Nanobody variants against a Nocardia DUF4254 domain-containing protein

The binder covered a mostly helical surface of a DUF4254 domain-containing protein from Nocardia, where aromatic and aliphatic side chains lay among polar and charged ones, with a loop at one edge. All structures and outcomes described here were computed, and none was measured in an experiment.

Target sequence: MLRSAHALAELHARRAELRDPLLLTEIDCRRGELVDDINEWVEQELPQHRNGASLHTESLGAVVDRMARSWVDANQAIDSDGPRSDKTHKHWYHLAELVDGYTDLVIDVAGGRRRLPEQ

Starting nanobody: AVQLQASGGGFVQPGGSLRLSCAASGFTSSIYAMGWFRQAPGKEREFVSAIVFIFGGTYYADSVKGRFTISRDNSKNTVYLQMNSLRAEDTATYYCAANTSLDGFPYDEDVVDYWGQGTQVTVSS

Modelled complex:
């Protein structure tokens, strides 16, 4: 799972530098494959949810993909505006919110209190 | 108990190299980032380097770019700082830092969650 998250971040970084529609489509297909890999890992490795578990509407792969994009945005802000700029602070705060939400989601799914979308 | 154990400091001549290590133990939460700060006598503690675990990003203070390299042992909660081409101004106590939250960029000492004890680096002829 960690390797797929790192690969998603690399794809988002490449995507930000490209403008060719064919290359962008290829990158987005690769992102979709990594999202699917994460979701398959979830189905194989996480415990069965309990009856009455609350549904989280986004797949874990989609959550990780959004975190990876936010990571790239935060690092691009550092490169363009410096590490102490208002832009950098806003992007890093947003990333922190996504990481906290991811952590809470994983804890709740592992504890059987929440369930992720199937298929 | 949470511990950050820093080691690898010492005395070295200008142009020399040292490798610091910091081992994290006793954490019940995931570590999102680890890094290094340093404090010379009579000066404020300053950021040196950090590594963010989830996406592998590395960051360096301008004064150490190209000379210092931060790395992580994935099988352990351990980070290393390889310090090359050392200069007299690198003389300081080096502190390991760890964050279990990502509240802001990790080179702001005010958002550091955990500090280790320092290890002394002395660069002198």
């Amino acid at each position: 799972m960690l390797r797929s998250a790192h690969a998603l971040a690399e794809l988002h970084a490449r995507r930000a530098e490209l403008r060719d529609p064919l290359l962008l489509t290829e990158i987005d297909c690769r992102r979709g494959e990594l999202v699917d890999d994460i979701n398959e890992w979830v189905e194989q490795e996480l415990p069965q949810h309990r009856n009455g578990a609350s549904l989280h509407t986004e797949s874990l792969g989609a959550v990780v993909d959004r975190m990876a994009r936010s990571w790239v945005d935060a690092n691009q802000a550092i490169d363009s505006d410096g590490p102490r700029s208002d832009k950098t602070h806003k992007h890093w705060y947003h990333l922190a919110e996504l990481v906290d939400g991811y952590t809470d989601l994983v804890i709740d799914v592992a504890g059987g209190r929440r369930r992720l979308p199937e298929q | 108990a949470v511990q950050l154990q820093a080691s690898g400091g010492g005395f070295v001549q200008p142009g020399g190299s040292l490798r610091l290590s910091c081992a994290a133990s006793g954490f019940t939460s995931s570590i999102y980032a680890m890094g290094w700060f340093r404090q010379a006598p009579g000066k404020e503690r300053e950021f040196v380097s950090a590594i963010v675990f989830i996406f592998g990003g590395t960051y360096y203070a301008d004064s150490v770019k190209g000379r210092f390299t931060i790395s992580r042992d994935n099988s352990k909660n351990t980070v290393y700082l390889q310090m090359n081409s050392l200069r007299a101004e690198d003389t300081a106590t080096y502190y390991c830092a760890a964050n279990t939250s990502l509240d802001g960029f990790p080179y702001d000492e005010d958002v550091v969650d955990y500090w280790g004890q320092g290890t002394q680096v002395t660069v002198s002829s």

Numbering ran sequentially along each chain, without an antibody scheme. At the start, CDR2 lay against target residues including M67, W71 and W92, CDR1 met V99 and T103, and CDR3 reached from the target's P83 and R84 to its D100. Each candidate was made from the incumbent, the best design so far, and compared with it.

The first candidate combined F55->H and Y59->H in CDR2 with D103->N in CDR3, and ranked lower. Binder F55 had rested against target A5, M67, A68 and W71, Y59 had hydrogen-bonded to target N75, and D103 had sat near target D100. The variant could not be placed reliably, and no single edit could be blamed.

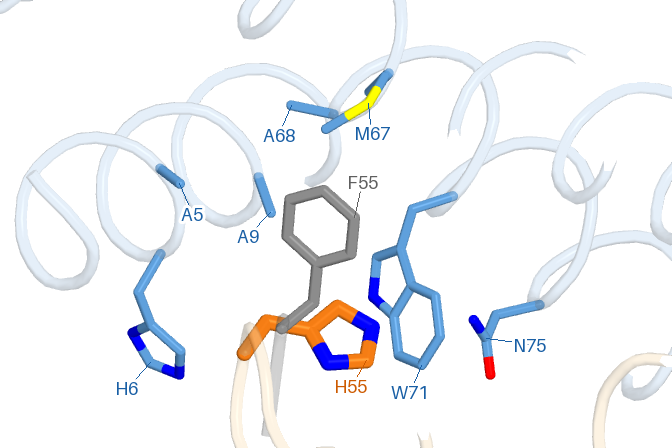
F55->H overlaid on the earlier pose near target M67 and W71, with the old side chain gray, the new one orange and target residues blue. Throughout, dashed lines are the polar contacts of just the one model drawn; the text goes by what most predictions agree on, which may be fewer bonds.

V52->I, F53->V and D108->Y together gave a predicted loss. Binder V52 had touched target W92, F53 had no consistent partner, and D108 had formed a salt bridge with target R84. Removing that charge pair may have contributed, but the new pose was uncertain and the edits' effects could not be separated.

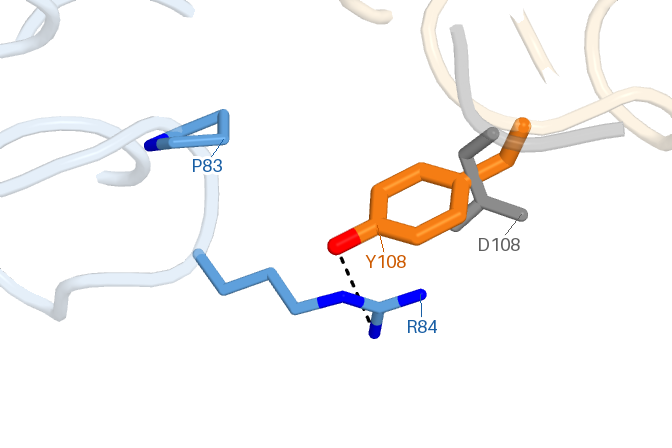
D108->Y beside target P83 and R84.

F55->Y alone was computed to be unfavorable. No dependable pose emerged, although the edit added only a hydroxyl. The largely nonpolar patch around target A5, M67, A68 and W71 may have lacked the room or a hydrogen-bond partner for it.

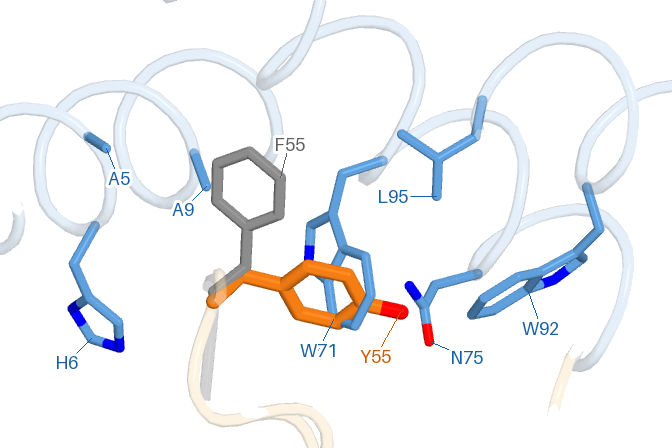
F55->Y overlaid on the earlier pose near target A5, H6 and W71.

A candidate carrying Y32->S, F55->P and G104->Y ranked lower. In the incumbent, Y32 met target V99 and hydrogen-bonded to target T103, while G104 grazed target W92. Proline lacks both the aromatic ring of F55 and a backbone NH, a plausible cost, but the variant's placement was too uncertain to show what mattered.

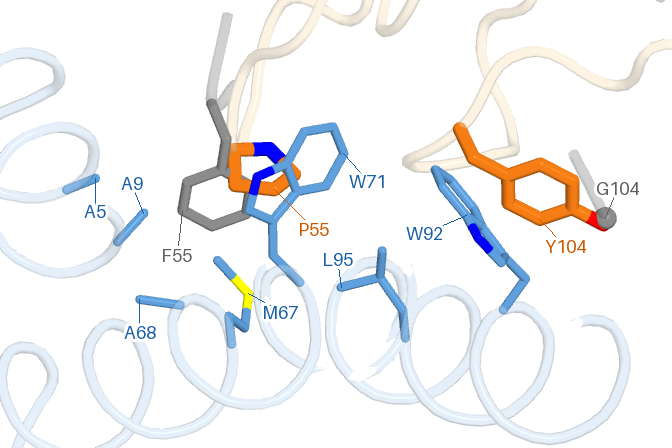
F55->P and G104->Y overlaid on the earlier pose near target M67, W71 and W92.

F55->H, now on its own, was predicted to destabilize the complex. Its contacts could not be assigned with confidence. Histidine is aromatic but smaller and more polar than phenylalanine, so a ring alone seemed insufficient for this patch.

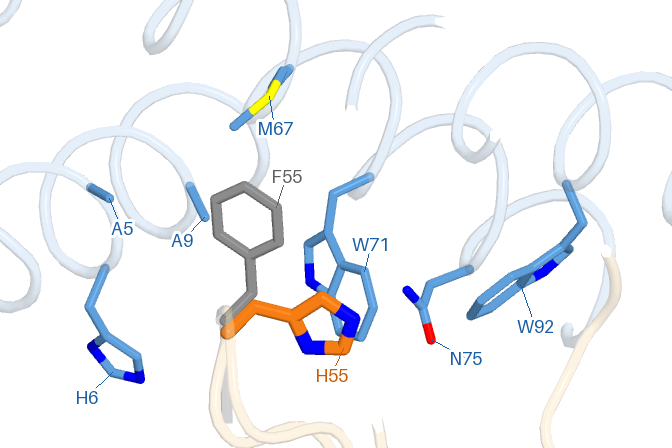
F55->H overlaid on the earlier pose near target A5, M67 and W71.

F55->V brought a predicted loss. Again there was no trustworthy pose. Valine kept the position nonpolar, but its short, branched side chain probably could not span the surface from target A5 to W71.

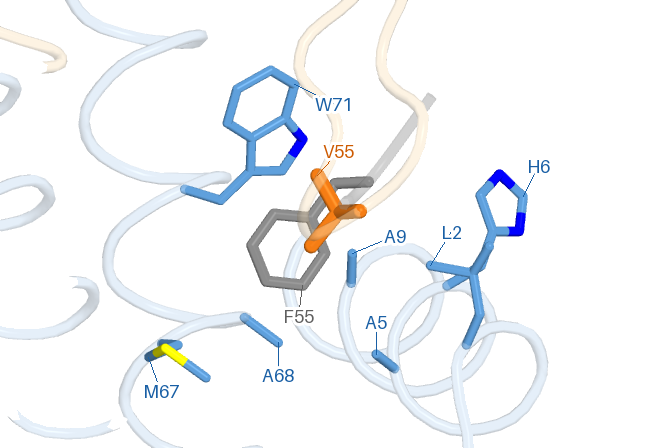
F55->V among target A5, M67, A68 and W71.

With V52->S, the design ranked lower. Valine had leaned on target W92, and the serine variant had no reliable placement. A small hydroxyl-bearing side chain was presumably a poorer neighbor for the tryptophan ring.

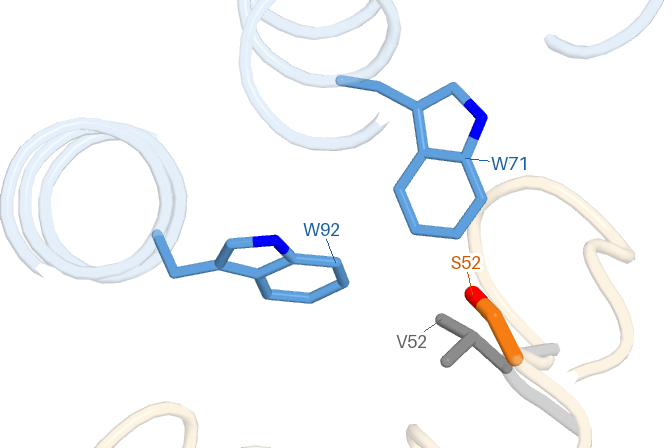
V52->S overlaid on the earlier pose beside target W71 and W92.

F55->M left the ranking about level. Methionine lay against target A5, H6 and W71 and kept the backbone hydrogen bond to H6, but gave up M67 and A68. Elsewhere, binder Y32 gained a hydrogen bond to target D100. A long, flexible, nonpolar chain could apparently stand in for the ring, though the starting design remained the incumbent.

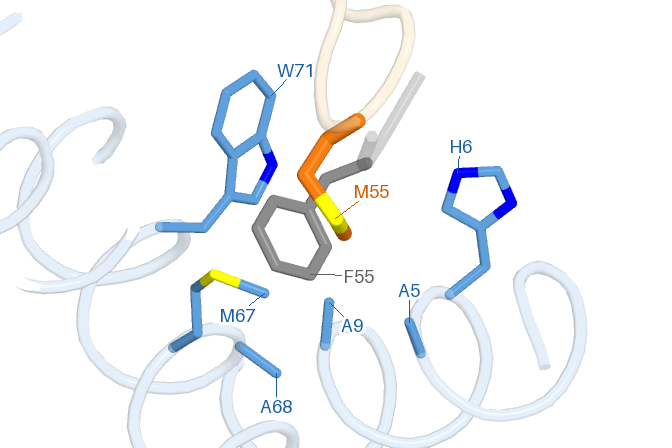
F55->M among target A5, H6, M67 and W71.

D103->Y produced a large predicted gain. The aspartate had placed a negative charge near target D100, whereas tyrosine lay along target Y93, A96, E97 and D100 and hydrogen-bonded to D100. Binder F55 also gained packing against target H6, and binder L102 a backbone hydrogen bond to target W92. Relief of repulsion and broader packing probably both helped. This candidate became the incumbent.

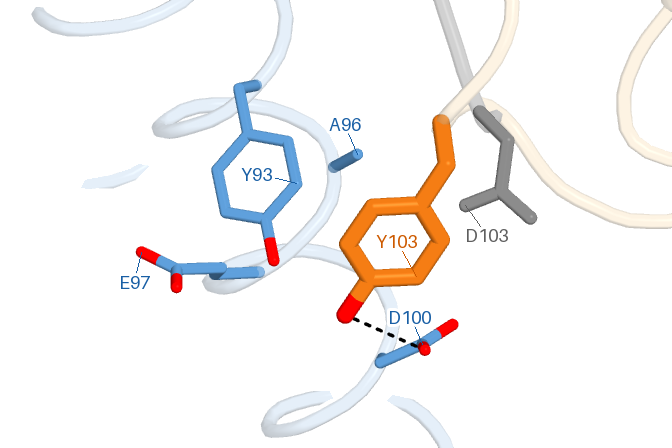
D103->Y beside target Y93, A96, E97 and D100.

Y103->G was computed to be unfavorable. Glycine only brushed target Y93, and the contacts just gained by binder F55 and L102 disappeared. Since glycine is also uncharged, the tyrosine seemed to have done more than remove a repulsion.

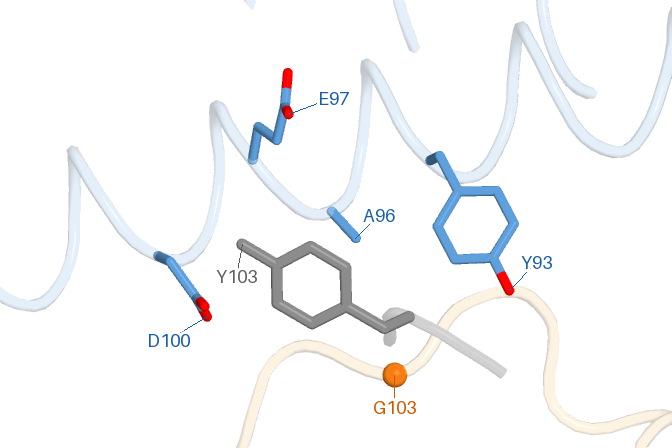
Y103->G beside target Y93, A96, E97 and D100.

G56->S made no appreciable difference to the ranking and was not kept. Both residues merely skimmed target H6, suggesting that little depended on this small CDR2 change.

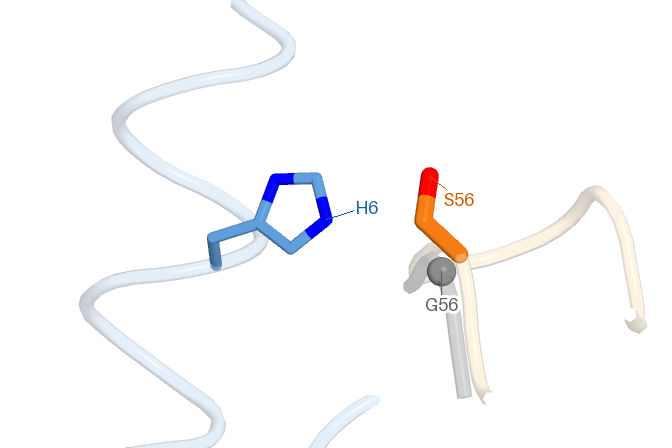
G56->S next to target H6.

The Y107->V candidate ranked about even with the incumbent. Valine still met target P83 and added a backbone hydrogen bond to R84, while binder Y59 lost its packing against target W92. These shifts may have offset each other, and Y107 stayed.

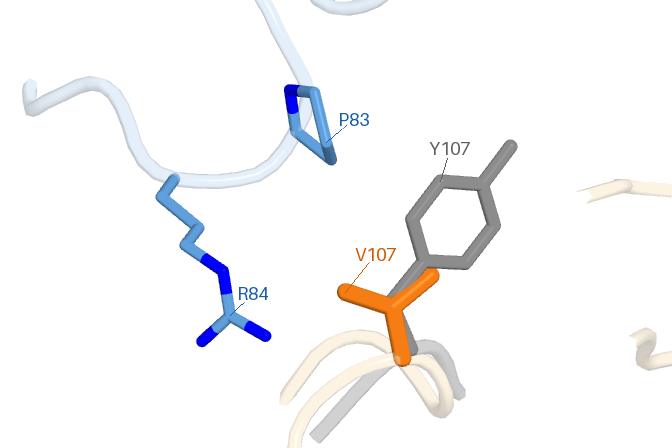
Y107->V beside target P83 and R84.

Combining F55->N, G104->K and F105->Y gave a large predicted loss. Binder F55 had covered target A5, H6, A9, M67, A68 and W71, G104 had grazed target W92, and F105 had met target I78, P83 and W92. No credible pose remained. A small polar residue at 55 would fit the earlier losses there, but its share of this one was unknown.

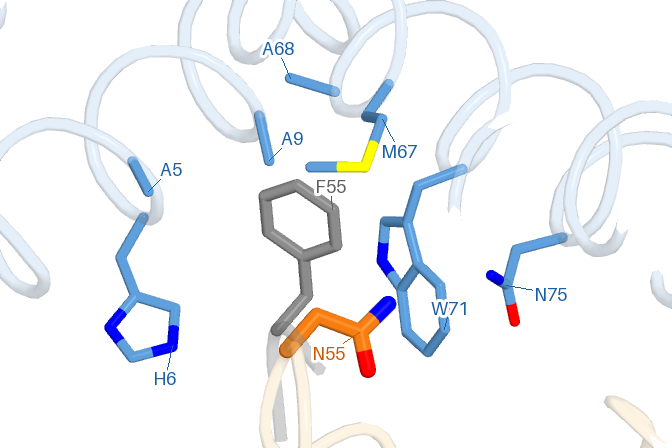
F55->N overlaid on the earlier pose near target A5, M67 and W71.

V52->A, I54->V and Y103->N were together predicted to destabilize the complex greatly. Binder V52 had contacted target W71 and W92, I54 had lightly touched target M67, W71 and V99, and Y103 had covered the helix around target A96. All three side chains shrank, so an accumulated loss of packing was plausible, though the new pose was too doubtful to confirm it.

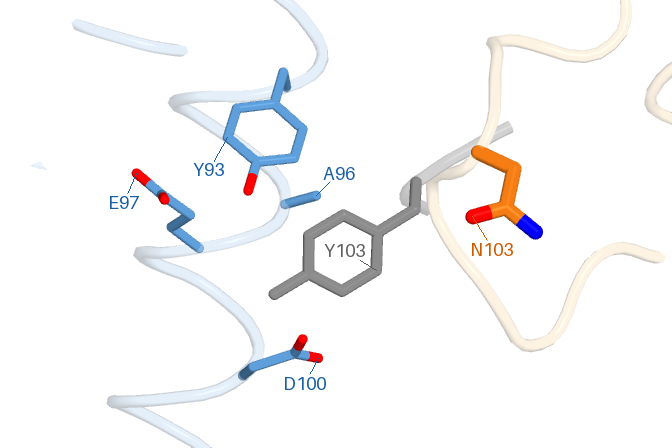
Y103->N beside target Y93, A96, E97 and D100.

A candidate with Y32->A, G56->D and N99->K ranked higher. Binder A32 gave up the contacts with target V99 and T103, D56 only skimmed target H6 as glycine had, and position 99 had no steady partner before or after. Binder Y103 also lost its hydrogen bond to target D100. The contacts did not explain the gain, and all three edits passed into the new incumbent without individual credit.

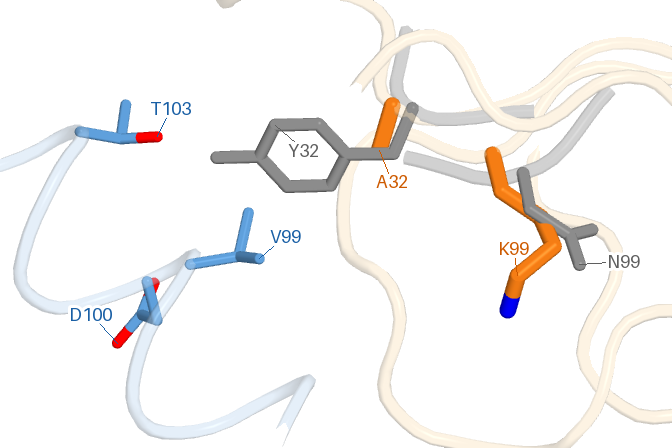
Y32->A and N99->K with target V99, D100 and T103.

F105->Y, this time alone, was predicted to stabilize the complex. The ring exchanged target I78 and P83 for T88 and H89, kept W92, and hydrogen-bonded to the H89 backbone. Binder G104 gained backbone hydrogen bonds to target W92 and Y93, while binder V52 lost contact with W92. The hydroxyl may have anchored CDR3 more snugly against the helix. The edit was carried forward.

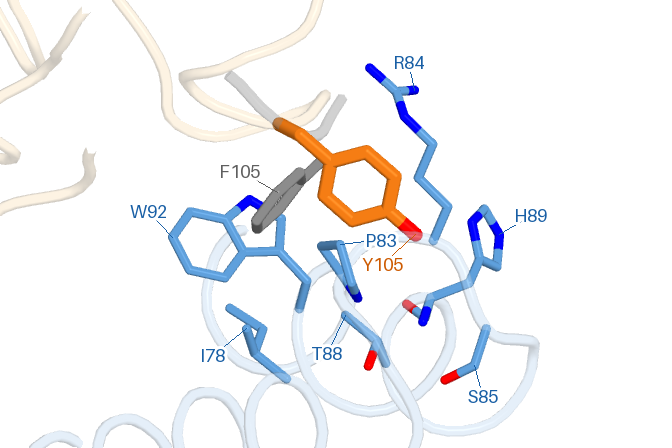
F105->Y among target I78, P83, T88, H89 and W92.

Y105->N led to a predicted loss. Asparagine touched target P83 and W92 and hydrogen-bonded to the backbone of P83 instead of H89. The backbone hydrogen bonds from binder L102 and G104 to the target helix vanished. A polar group without the ring's reach apparently could not hold the loop in the same position.

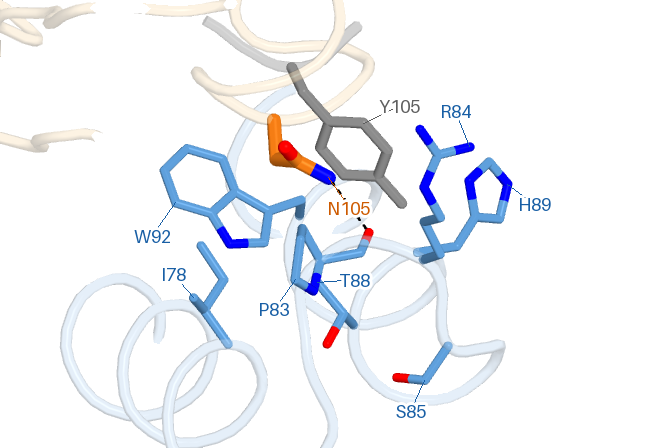
Y105->N among target P83, T88, H89 and W92.

V52->I by itself ranked lower. Valine had contacted target W71, and isoleucine reached both W71 and W92. The added contact did not account for the loss, although the extra bulk may have crowded the space between the tryptophans.

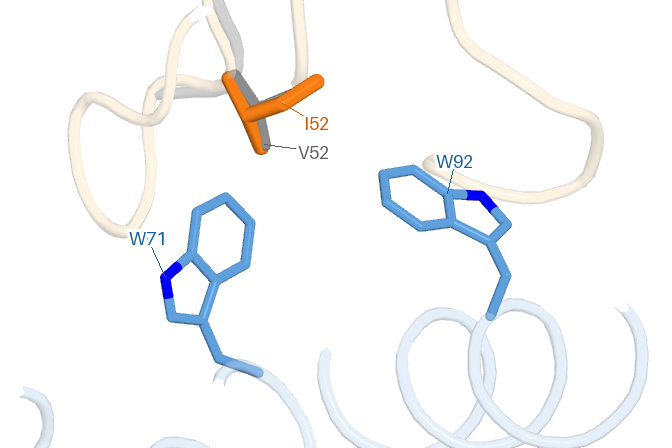
V52->I beside target W71 and W92.

The best design overall was the incumbent established by F105->Y. It carried Y32->A, G56->D, N99->K, D103->Y and F105->Y, had a confidently predicted interface, and ranked far higher than the start.

Final sequence: AVQLQASGGGFVQPGGSLRLSCAASGFTSSIAAMGWFRQAPGKEREFVSAIVFIFDGTYYADSVKGRFTISRDNSKNTVYLQMNSLRAEDTATYYCAAKTSLYGYPYDEDVVDYWGQGTQVTVSS

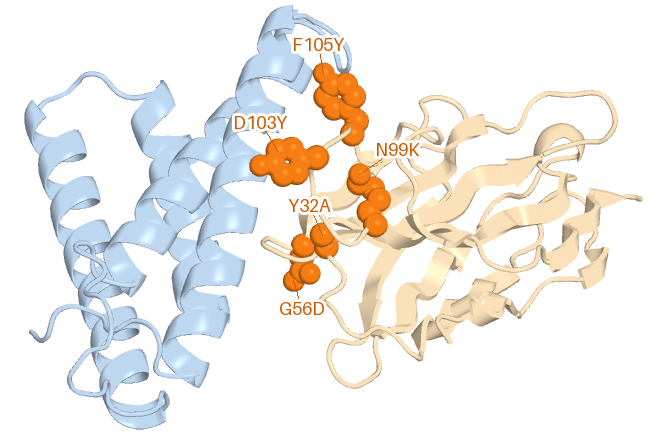
The final complex, with the target pale blue, the binder pale orange and side chains that differ from the start as orange spheres.

Against this target, the predictions favored a binder that covered W71 with CDR2 and the helix around W92 with CDR3. In CDR2, position 55 called for a large nonpolar side chain, phenylalanine or methionine, and valine at 52 outranked both serine and isoleucine. Binder I54 against target M67 and W71, and binder Y59 bonded to target N75, also belonged to the modelled interface, though neither was edited alone. In CDR3, the predictions favored tyrosine at 103, lying along target Y93, A96 and D100, and tyrosine at 105, reaching the target H89 backbone, accompanied by backbone hydrogen bonds from binder L102 and G104. Binder positions 56 and 107 tolerated the single edits tried. The predictions argued against short or more polar residues at 55, an acid at 103 facing target D100, and trading either of those tyrosines for a small side chain.